How does an antibody grip a surface made largely of loops? This site on a Bacillaceae restriction endonuclease mixes glycine-rich backbone with leucines, a phenylalanine, a histidine and a lysine. A binder faces the problem of covering the greasy parts without stranding polar groups away from water.

Target sequence: MGTCELSEREEVEPTVHHLLPKEMGGTFGATANLCIPCHKQIHALYKNAEIAARLTTIPELKEDAQLFRFIKWIRKQPPTKLIKIKKSNDRKRKR

Starting antibody Fv: VH: EVHLLESGGNLVQPGGSLRLSCAASGFTFSSYGMSWVRQAPGKGLEWVSGVSADEGDTDYADAVKGRFTITRDNSKNTLYLQMNSLRAEDTAIYYCAKFGLLSGSVVIDSWGQGTLVTVSS VL: DIQMTQSPSSLSASVGDRVTITCQASQDISNKVAWYQQKPGKAPELRIYDASKLHTGVPSRFSGSGSGTDFTFTISSLQPEDIATYYCQQYRSLPLTFGPGTKVDIK

The two are predicted to dock like this:
């Protein structure tokens, strides 16, 4: 158990998030420990190319409008909260 | 301040084995990928190996595959290189190196001072 | 594997001179090149990454340019403390590879 670096919730099961996605060259890059809901929400909202372009630091992730709203909500939930992950409309169609 | 200190370099015979260590401080070791880079006397730099922050991914230069194993112990802030079946061409200074994430790119941003490995009869 | 070459292999210049080093990749690496300075008897130090970005604390006399396969590293006004060997290094794909280095001396 640990602390999520994005939501700052304590006593959550941490997952390793590569700040630069592995498919974008981030295999040896910096990582952060995120709770499962935060980790899944990032990838539900954004494709790896967009993460690589503008969301490669914890401050950038916290300042993103959609993630900011999600963080405020998830911080009020118990550590065992399971959530439905929904992709954004922009991500539903590949180009 | 990032500090990387290598140790374990020695004189060894061909076919022998040696284990290098790198003690890390000044950063959250478990959050960054690490690498070994070597430099033969009077020669250029050669990448040897890398390991991801969570230990899940490793990679090696062809010249050392099957002979060298990179590992790390995140609880001890220490990087290792196990070198087996050593050859004369493995003679080099071995540098511990840290990957940084700089403007969305993963690049080696810090180096130790190196430890000398000499493979000779 | 991506091979990196450098020119020249060595050079001598006077304090205040403009120094230019070139590096070529065997295939397109976009801007994924770094330049390292290695002073005699010392470990390498990062100077430039992503072809043209100065690493923190690097003097502004250092610059880099290029994209694709051809890259240039420039010292606009050579100083005595710039005596070193300079290496380009690609990080577009594994294995990471370095150029053979360029030794810079003062006349």
């Amino acid at each position: 158990m640990g602390t999520c670096e994005l939501s700052e919730r304590e006593e959550v099961e941490p997952t390793v998030h590569h700040l630069l996605p592995k498919e974008m060259g981030g295999t040896f890059g910096a990582t952060a420990n995120l709770c499962i809901p935060c980790h899944k929400q990032i990838h539900a909202l954004y494709k790896n190319a967009e993460i690589a372009a503008r969301l490669t630091t914890i401050p950038e992730l916290k300042e993103d409008a959609q993630l900011f709203r999600f963080i405020k909500w998830i911080r009020k939930q118990p550590p065992t909260k399971l959530i439905k992950i929904k992709k954004s409309n922009d991500r539903k169609r590949k180009r | 301040e990032v500090h990387l200190l290598e140790s374990g370099g020695n004189l060894v015979q061909p076919g022998g084995s040696l284990r290098l260590s790198c003690a890390a401080s000044g950063f959250t070791f478990s959050s960054y990928g690490m690498s070994w880079v070597r430099q033969a006397p009077g020669k250029g730099l050669e990448w040897v190996s890398g390991v991801s922050a969570d230990e899940g991914d490793t990679d090696y230069a062809d010249a050392v595959k099957g002979r060298f194993t990179i590992t790390r112990d995140n609880s001890k802030n220490t990087l290792y290189l196990q070198m087996n079946s050593l050859r004369a061409e493995d003679t080099a200074i071995y540098y511990c190196a840290k990957f940084g994430l700089l403007s969305g790119s993963v690049v080696i941003d810090s180096w130790g001072q190196g430890t000398l490995v000499t493979v000779s009869s | 594997d991506i091979q990196m070459t450098q020119s020249p292999s060595s050079l001598s210049a006077s304090v205040g001179d403009r120094v230019t080093i070139t590096c070529q990749a065997s295939q397109d690496i976009s801007n994924k090149v770094a330049w390292y300075q290695q002073k005699p008897g010392k470990a390498p130090e990062l100077r430039i990454y992503d072809a043209s970005k100065l690493h923190t604390g690097v003097p502004s006399r250092f610059s880099g340019s290029g994209s694709g396969t051809d890259f240039t590293f420039t010292i606009s006004s050579l100083q005595p403390e710039d005596i070193a060997t300079y290496y380009c290094q690609q990080y577009r794909s594994l294995p990471l590879t370095f150029g053979p280095g360029t030794k810079v001396d003062i006349k």

Nothing here has been made or assayed; all structures and outcomes are computed. Numbering runs sequentially along each chain, rather than by an antibody convention. Each mutant is built from, and compared with, the best design so far, called the incumbent.

## Heavy-chain D54V+L101R

D54, in CDR-H2, rests against target V16. L101, in CDR-H3, touches target L19, L20, A30 and T56. How does this mutant fare against the incumbent?

Prediction: it fares worse.

V54 still meets target V16. R101 gains a salt bridge to target E5 and a hydrogen bond to the T31 backbone, but leaves L20 and T56. New polar contacts may not repay lost hydrophobic packing, though either substitution could be responsible.

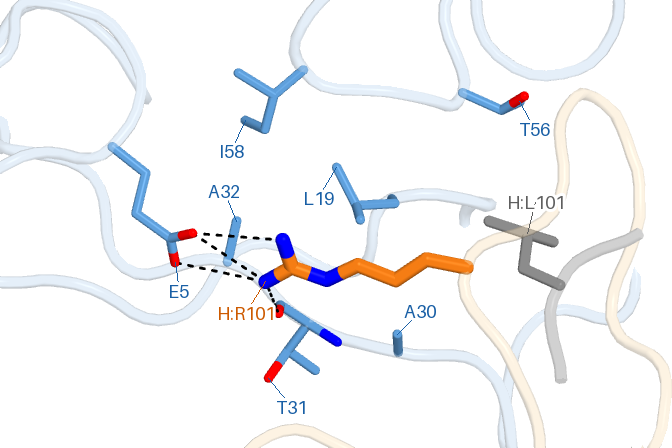
Heavy-chain L101R near target E5, L19, A30 and T31, with the old side chain gray, the new one orange and target residues blue. In every panel, a dashed line is a polar contact in that particular model; only those that persist from model to model count as bonds in the text.

## Heavy-chain V106T

V106, in CDR-H3, lies against target F28 and G29. If only improvements are worth keeping, does threonine qualify?

Prediction: it doesn't; binding goes down.

T106 hydrogen-bonds to the target G25 backbone and touches G26 and G29, but no longer F28. Heavy-chain L101 also loses target L20. The shapes are similar, so the likely cost is trading a methyl for a hydroxyl in greasy surroundings.

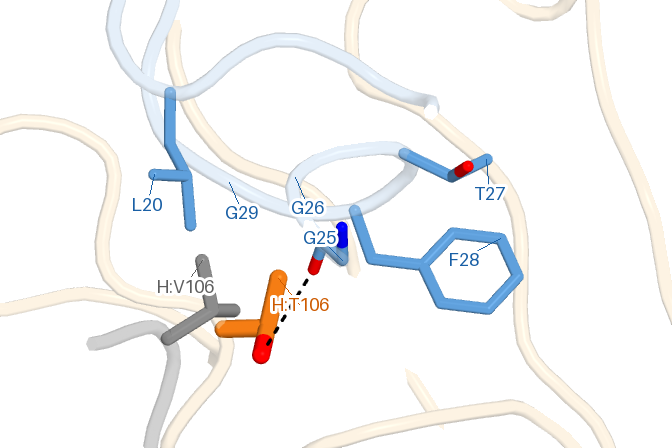
Heavy-chain V106T beside target G25, G26, F28 and G29.

## Heavy-chain G33V+F99N

G33, in CDR-H1, forms a backbone-to-backbone hydrogen bond with target F28, which F99 of CDR-H3 also touches. Is this mutant stronger, weaker or unchanged?

Prediction: a far weaker binder.

No reliable binding arrangement emerges. Valine may crowd the backbone pairing, while asparagine removes an aromatic partner for target F28; their effects cannot be separated.

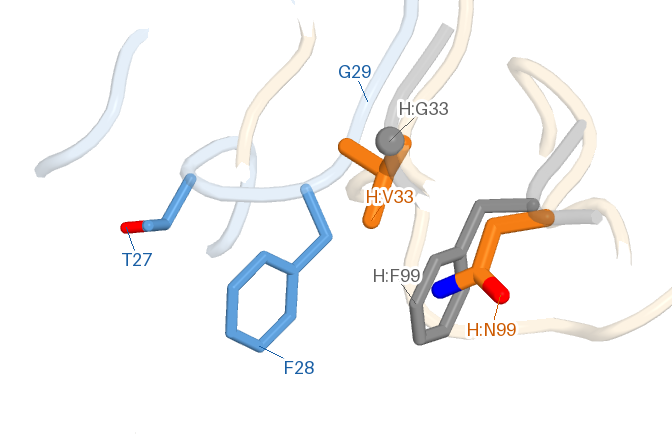
Heavy-chain G33V+F99N, laid onto the earlier design's pose, with target T27, F28 and G29.

## Heavy-chain S30Y+D54Y

S30, in CDR-H1, only grazes target T31, and D54 meets target V16. Do these tyrosines make a better binder?

Prediction: no, a much worse one.

The complex is too uncertain to read contacts from. The large rings may not fit this edge of the site, but that is conjecture.

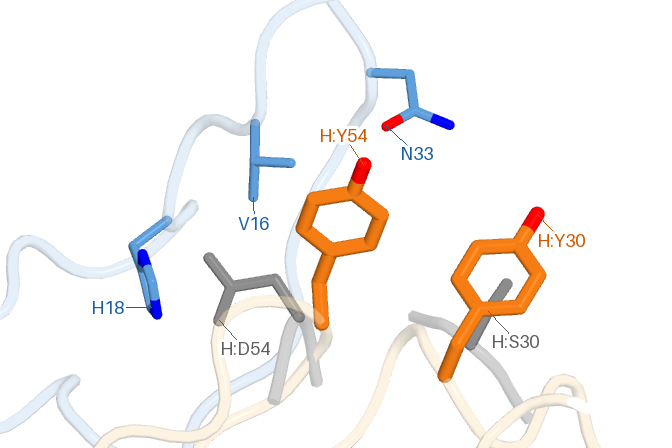
Heavy-chain S30Y+D54Y near target V16, H18 and N33.

## Heavy-chain S31Y+V51I+F99W

S31 hydrogen-bonds with target T31, backbone to backbone. V51 brushes target F28, and F99 sits against it. Does this combination favor binding or disfavor it?

Prediction: it strongly disfavors it.

The antibody finds no convincing placement. Every substitution adds bulk, so crowding is plausible, though none can be singled out.

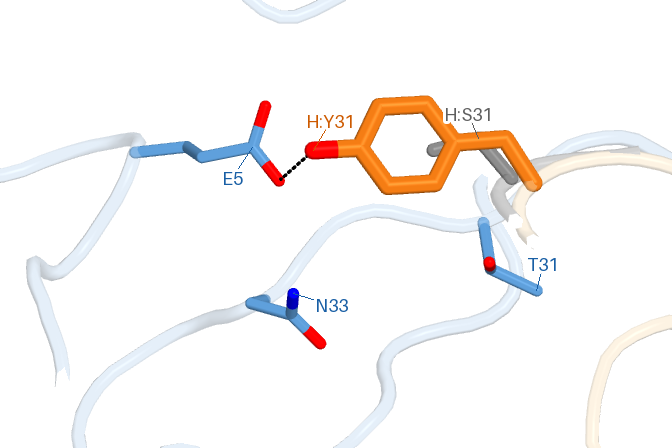
Heavy-chain S31Y near target E5, T31 and N33.

## Heavy-chain L101F

L101 covers the target patch of L19, L20, A30 and T56. How does phenylalanine compare here?

Prediction: it fares worse.

F101 keeps target L19, A30 and T56, ceding L20 to heavy-chain V106. Meanwhile heavy-chain A53 and D54 lose target T31 and V16. The rigid ring may shift the antibody slightly, suggesting that shape matters as well as hydrophobicity.

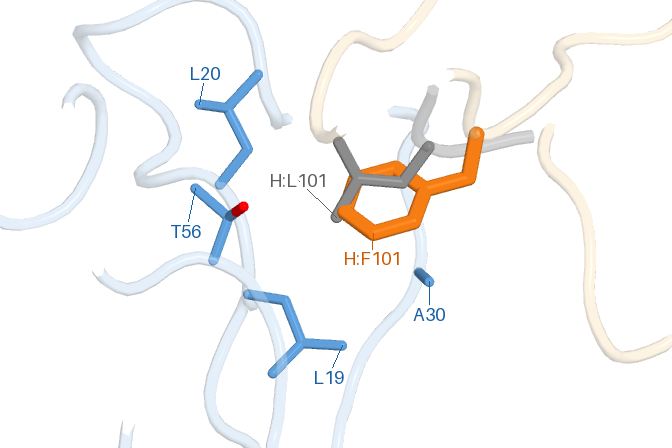
Heavy-chain L101F with target L19, L20, A30 and T56.

## Heavy-chain D54E

D54 lies beside target V16, a residue that cannot answer its charge. Does glutamate earn a place?

Prediction: it does; binding goes up.

E54 leaves target V16 to rest against H18, hydrogen-bond to it and form a salt bridge with K22. The extra methylene apparently brings the carboxylate within reach of suitable partners, outweighing the lost contact between heavy-chain A53 and target T31. This mutant becomes the incumbent.

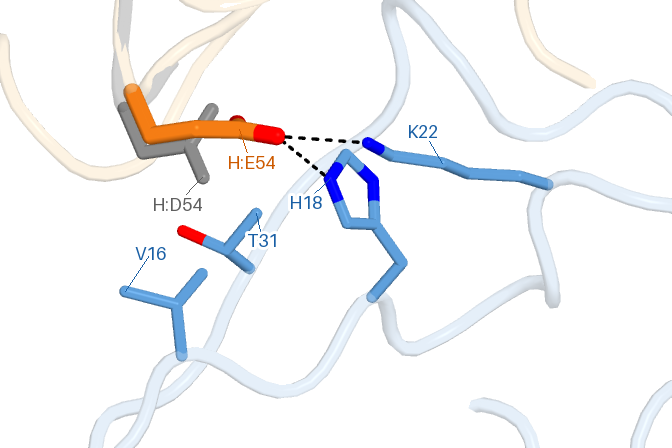
Heavy-chain D54E among target V16, H18, K22 and T31.

## Heavy-chain D57E+D59E+F99V

D57 forms a salt bridge with target K22 and touches T27. D59 skims target F28, while F99 presses against it. Where does this mutant belong: stronger, weaker or unchanged?

Prediction: much weaker.

No dependable complex results. The charges are preserved, but longer acids could be misplaced, and valine offers target F28 less surface. Any of these might matter.

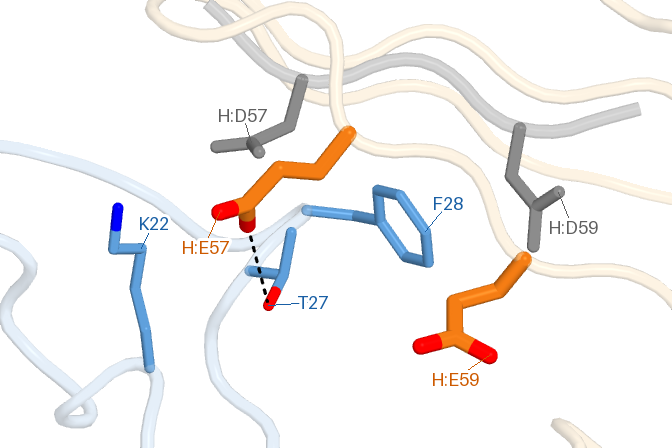
Heavy-chain D57E+D59E near target K22, T27 and F28.

## Heavy-chain G50P

G50, at the start of CDR-H2, makes only glancing contact with target F28. Does proline improve the binder?

Prediction: no, it makes it far worse.

P50 does contact target F28, but heavy-chain G33 loses its backbone hydrogen bond to that residue. Heavy-chain S52 leaves target T27, and E54 no longer nestles against target H18. Proline's constrained ring probably distorts the backbone or displaces the target loop, costing more than it adds.

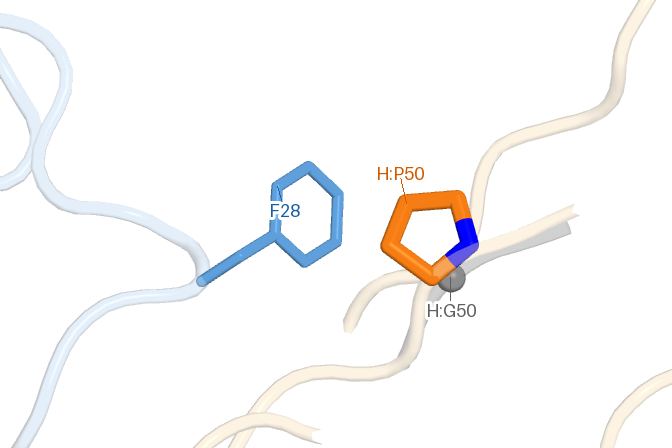
Heavy-chain G50P beside target F28.

## Heavy-chain G33V+G50R+S52V

G33 pairs with the target F28 backbone, G50 grazes that residue, and S52 touches target T27. Do these substitutions help binding or hinder it?

Prediction: they hinder it greatly.

The binding geometry is unresolved. Replacing both glycines may fill the room that target F28 needs, consistent with the earlier mutants at these positions, though S52V could contribute.

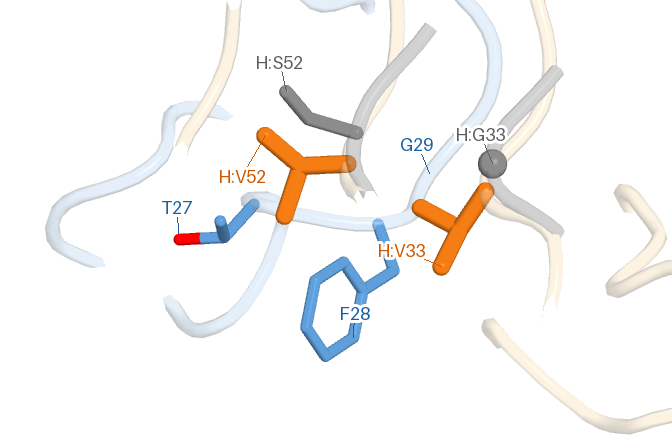
Heavy-chain G33V+S52V, laid onto the earlier design's pose, with target T27, F28 and G29.

## Heavy-chain D57R+F99Y

D57 pairs with target K22 and meets T27; F99 lies against target F28. How does this mutant measure up?

Prediction: it fares far worse.

There is no trustworthy placement to inspect. Arginine puts positive charge where an acid faced lysine, so repulsion is a reasonable suspect. Tyrosine's hydroxyl could also be unwelcome beside target F28.

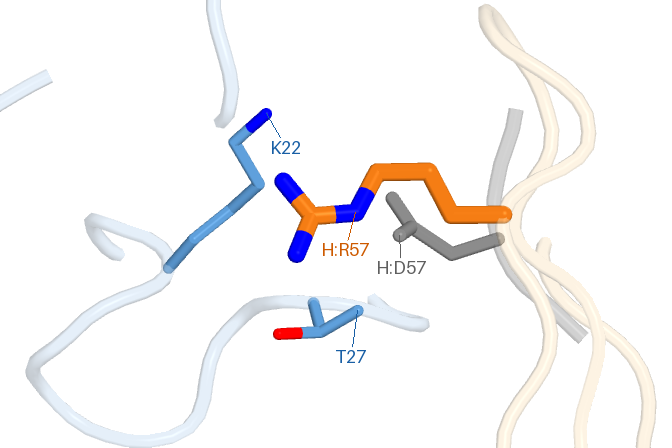
Heavy-chain D57R near target K22 and T27.

## Heavy-chain G56D + light-chain L94Y

Heavy-chain G56 has no lasting target contact. Light-chain L94, in CDR-L3, touches target F28. Is this pair worth keeping?

Prediction: it is; binding goes up.

Light-chain Y94 keeps the contact with target F28, and heavy-chain D59 now settles against it too. Heavy-chain D56 has no steady partner. Aromatic packing could explain the gain, as could added negative charge near target K22. Both substitutions carry forward.

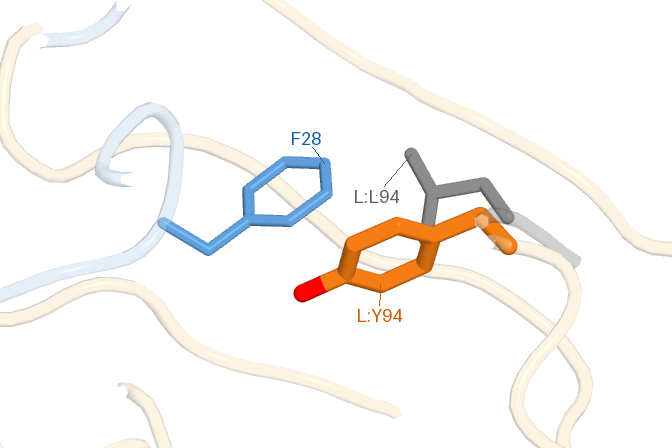
Light-chain L94Y beside target F28.

## Heavy-chain Y32F+G104N+I108L

Y32 rests on target A30. G104 brushes target L20 and T56, and I108 makes no consistent contact. Is the result stronger, weaker or the same?

Prediction: a stronger binder.

F32 retains target A30, N104 only skims target L20, A52 and T56, and L108 still lacks a partner. Heavy-chain D56 gains a salt bridge to target K22, while S31 loses a hydrogen bond to target T31, though their backbone pairing survives. The benefit may be indirect; the contacts do not reveal which substitution supplies it. All join the incumbent.

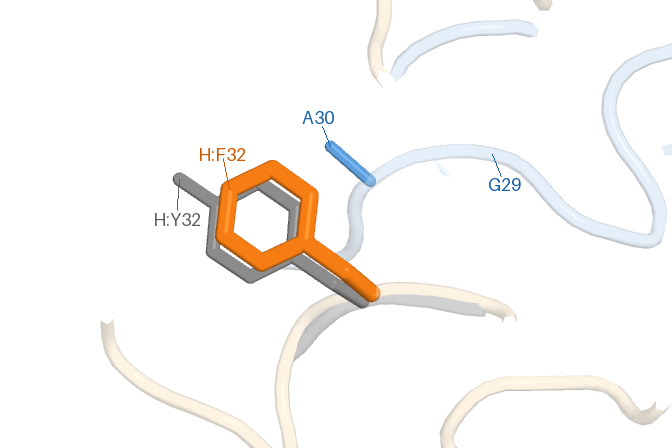
Heavy-chain Y32F beside target G29 and A30.

## Heavy-chain E54H

E54 touches and hydrogen-bonds to target H18, and forms a salt bridge with K22. Does histidine make a better binder?

Prediction: no, a worse one.

H54 gives up those interactions and lies against target V16. Together with the aspartate comparison, this suggests the position needs both negative charge and reach.

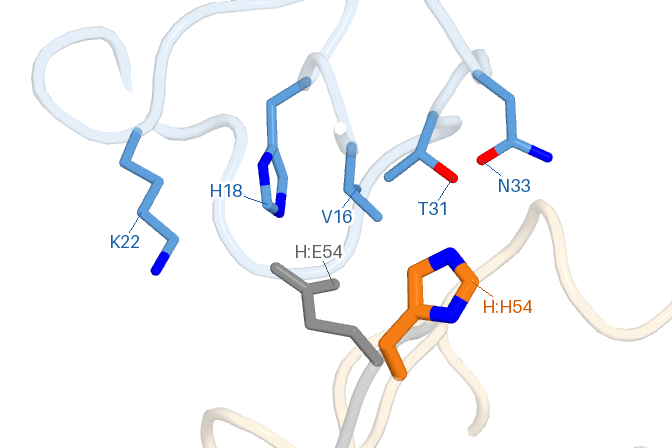
Heavy-chain E54H near target V16, H18 and K22.

## Heavy-chain F99S+L101R+N104A

F99 touches target F28; L101 covers target L19, L20 and A30; N104 grazes target L20, A52 and T56. Is binding favored or disfavored?

Prediction: disfavored.

S99 meets target G29 and hydrogen-bonds to the A30 backbone. R101 again reaches target E5 and the T31 backbone at the expense of L20, and A104 has no steady contact. Heavy-chain G33 switches its backbone partner from target F28 to G29, and heavy-chain V106 loses F28. The target loop seems to slip, with new polar bonds failing to compensate for lost packing.

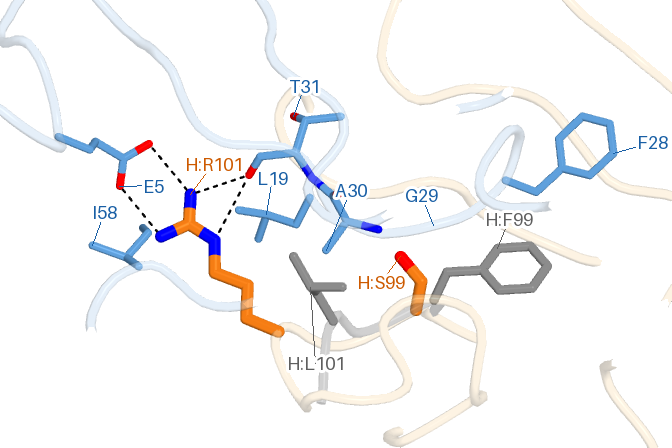
Heavy-chain F99S+L101R, with the old binder laid onto the new pose, near target E5, L19, F28, G29, A30 and T31.

## Heavy-chain E54V+D56G+V106S

E54 engages target H18 and K22, D56 also pairs with K22, and V106 touches target F28 and G29. How does this mutant compare with the incumbent?

Prediction: it fares far worse.

No credible complex emerges. Removing acids around target K22 and hydrophobic cover from F28 probably weakens both regions, although their shares are unknown.

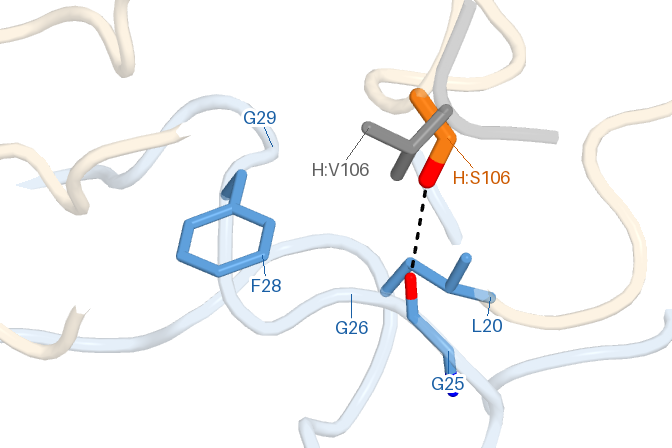
Heavy-chain V106S near target L20, G25, G26, F28 and G29.

## What this target wants

The best design carries heavy-chain Y32F+D54E+G56D+G104N+I108L and light-chain L94Y. It is predicted to bind far better than the start, with a confidently modelled interface.

Final sequence: VH: EVHLLESGGNLVQPGGSLRLSCAASGFTFSSFGMSWVRQAPGKGLEWVSGVSAEEDDTDYADAVKGRFTITRDNSKNTLYLQMNSLRAEDTAIYYCAKFGLLSNSVVLDSWGQGTLVTVSS VL: DIQMTQSPSSLSASVGDRVTITCQASQDISNKVAWYQQKPGKAPELRIYDASKLHTGVPSRFSGSGSGTDFTFTISSLQPEDIATYYCQQYRSYPLTFGPGTKVDIK

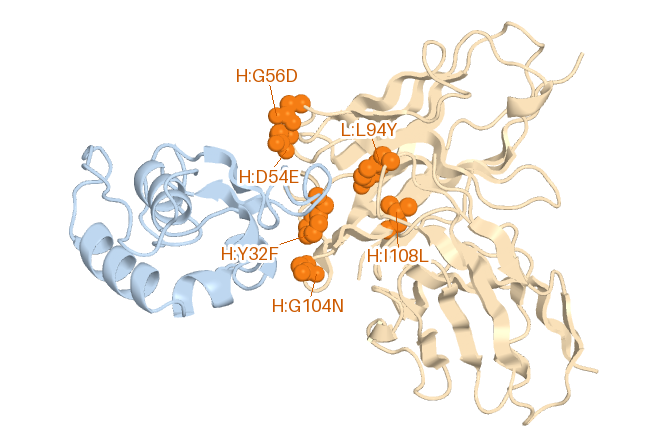
The final complex, with the target pale blue, the binder pale orange and side chains differing from the start as orange spheres.

The predictions favor a hydrophobic enclosure for target F28, built from heavy-chain F99 and V106 and an aromatic at light-chain 94. They also favor keeping heavy-chain G33 and G50, apparently to leave room for it, and preserving the backbone bonds from heavy-chain G33 and S31 to target F28 and T31. Leucine suits heavy-chain 101, against target L19, L20 and A30.

Around target K22, they favor acids at heavy-chain 54, 56 and 57. The clearest evidence is for glutamate at 54, which also reaches target H18. The other retained substitutions arrive in groups, so their individual value is uncertain.

The predictions argue against proline at heavy-chain 50, polar residues at 106, phenylalanine or arginine at 101, and removing or reversing charge near target K22. Every mutant replacing heavy-chain F99 also loses ground, though always alongside other changes. An added contact appears worthwhile only when it leaves the fit around the target loop intact.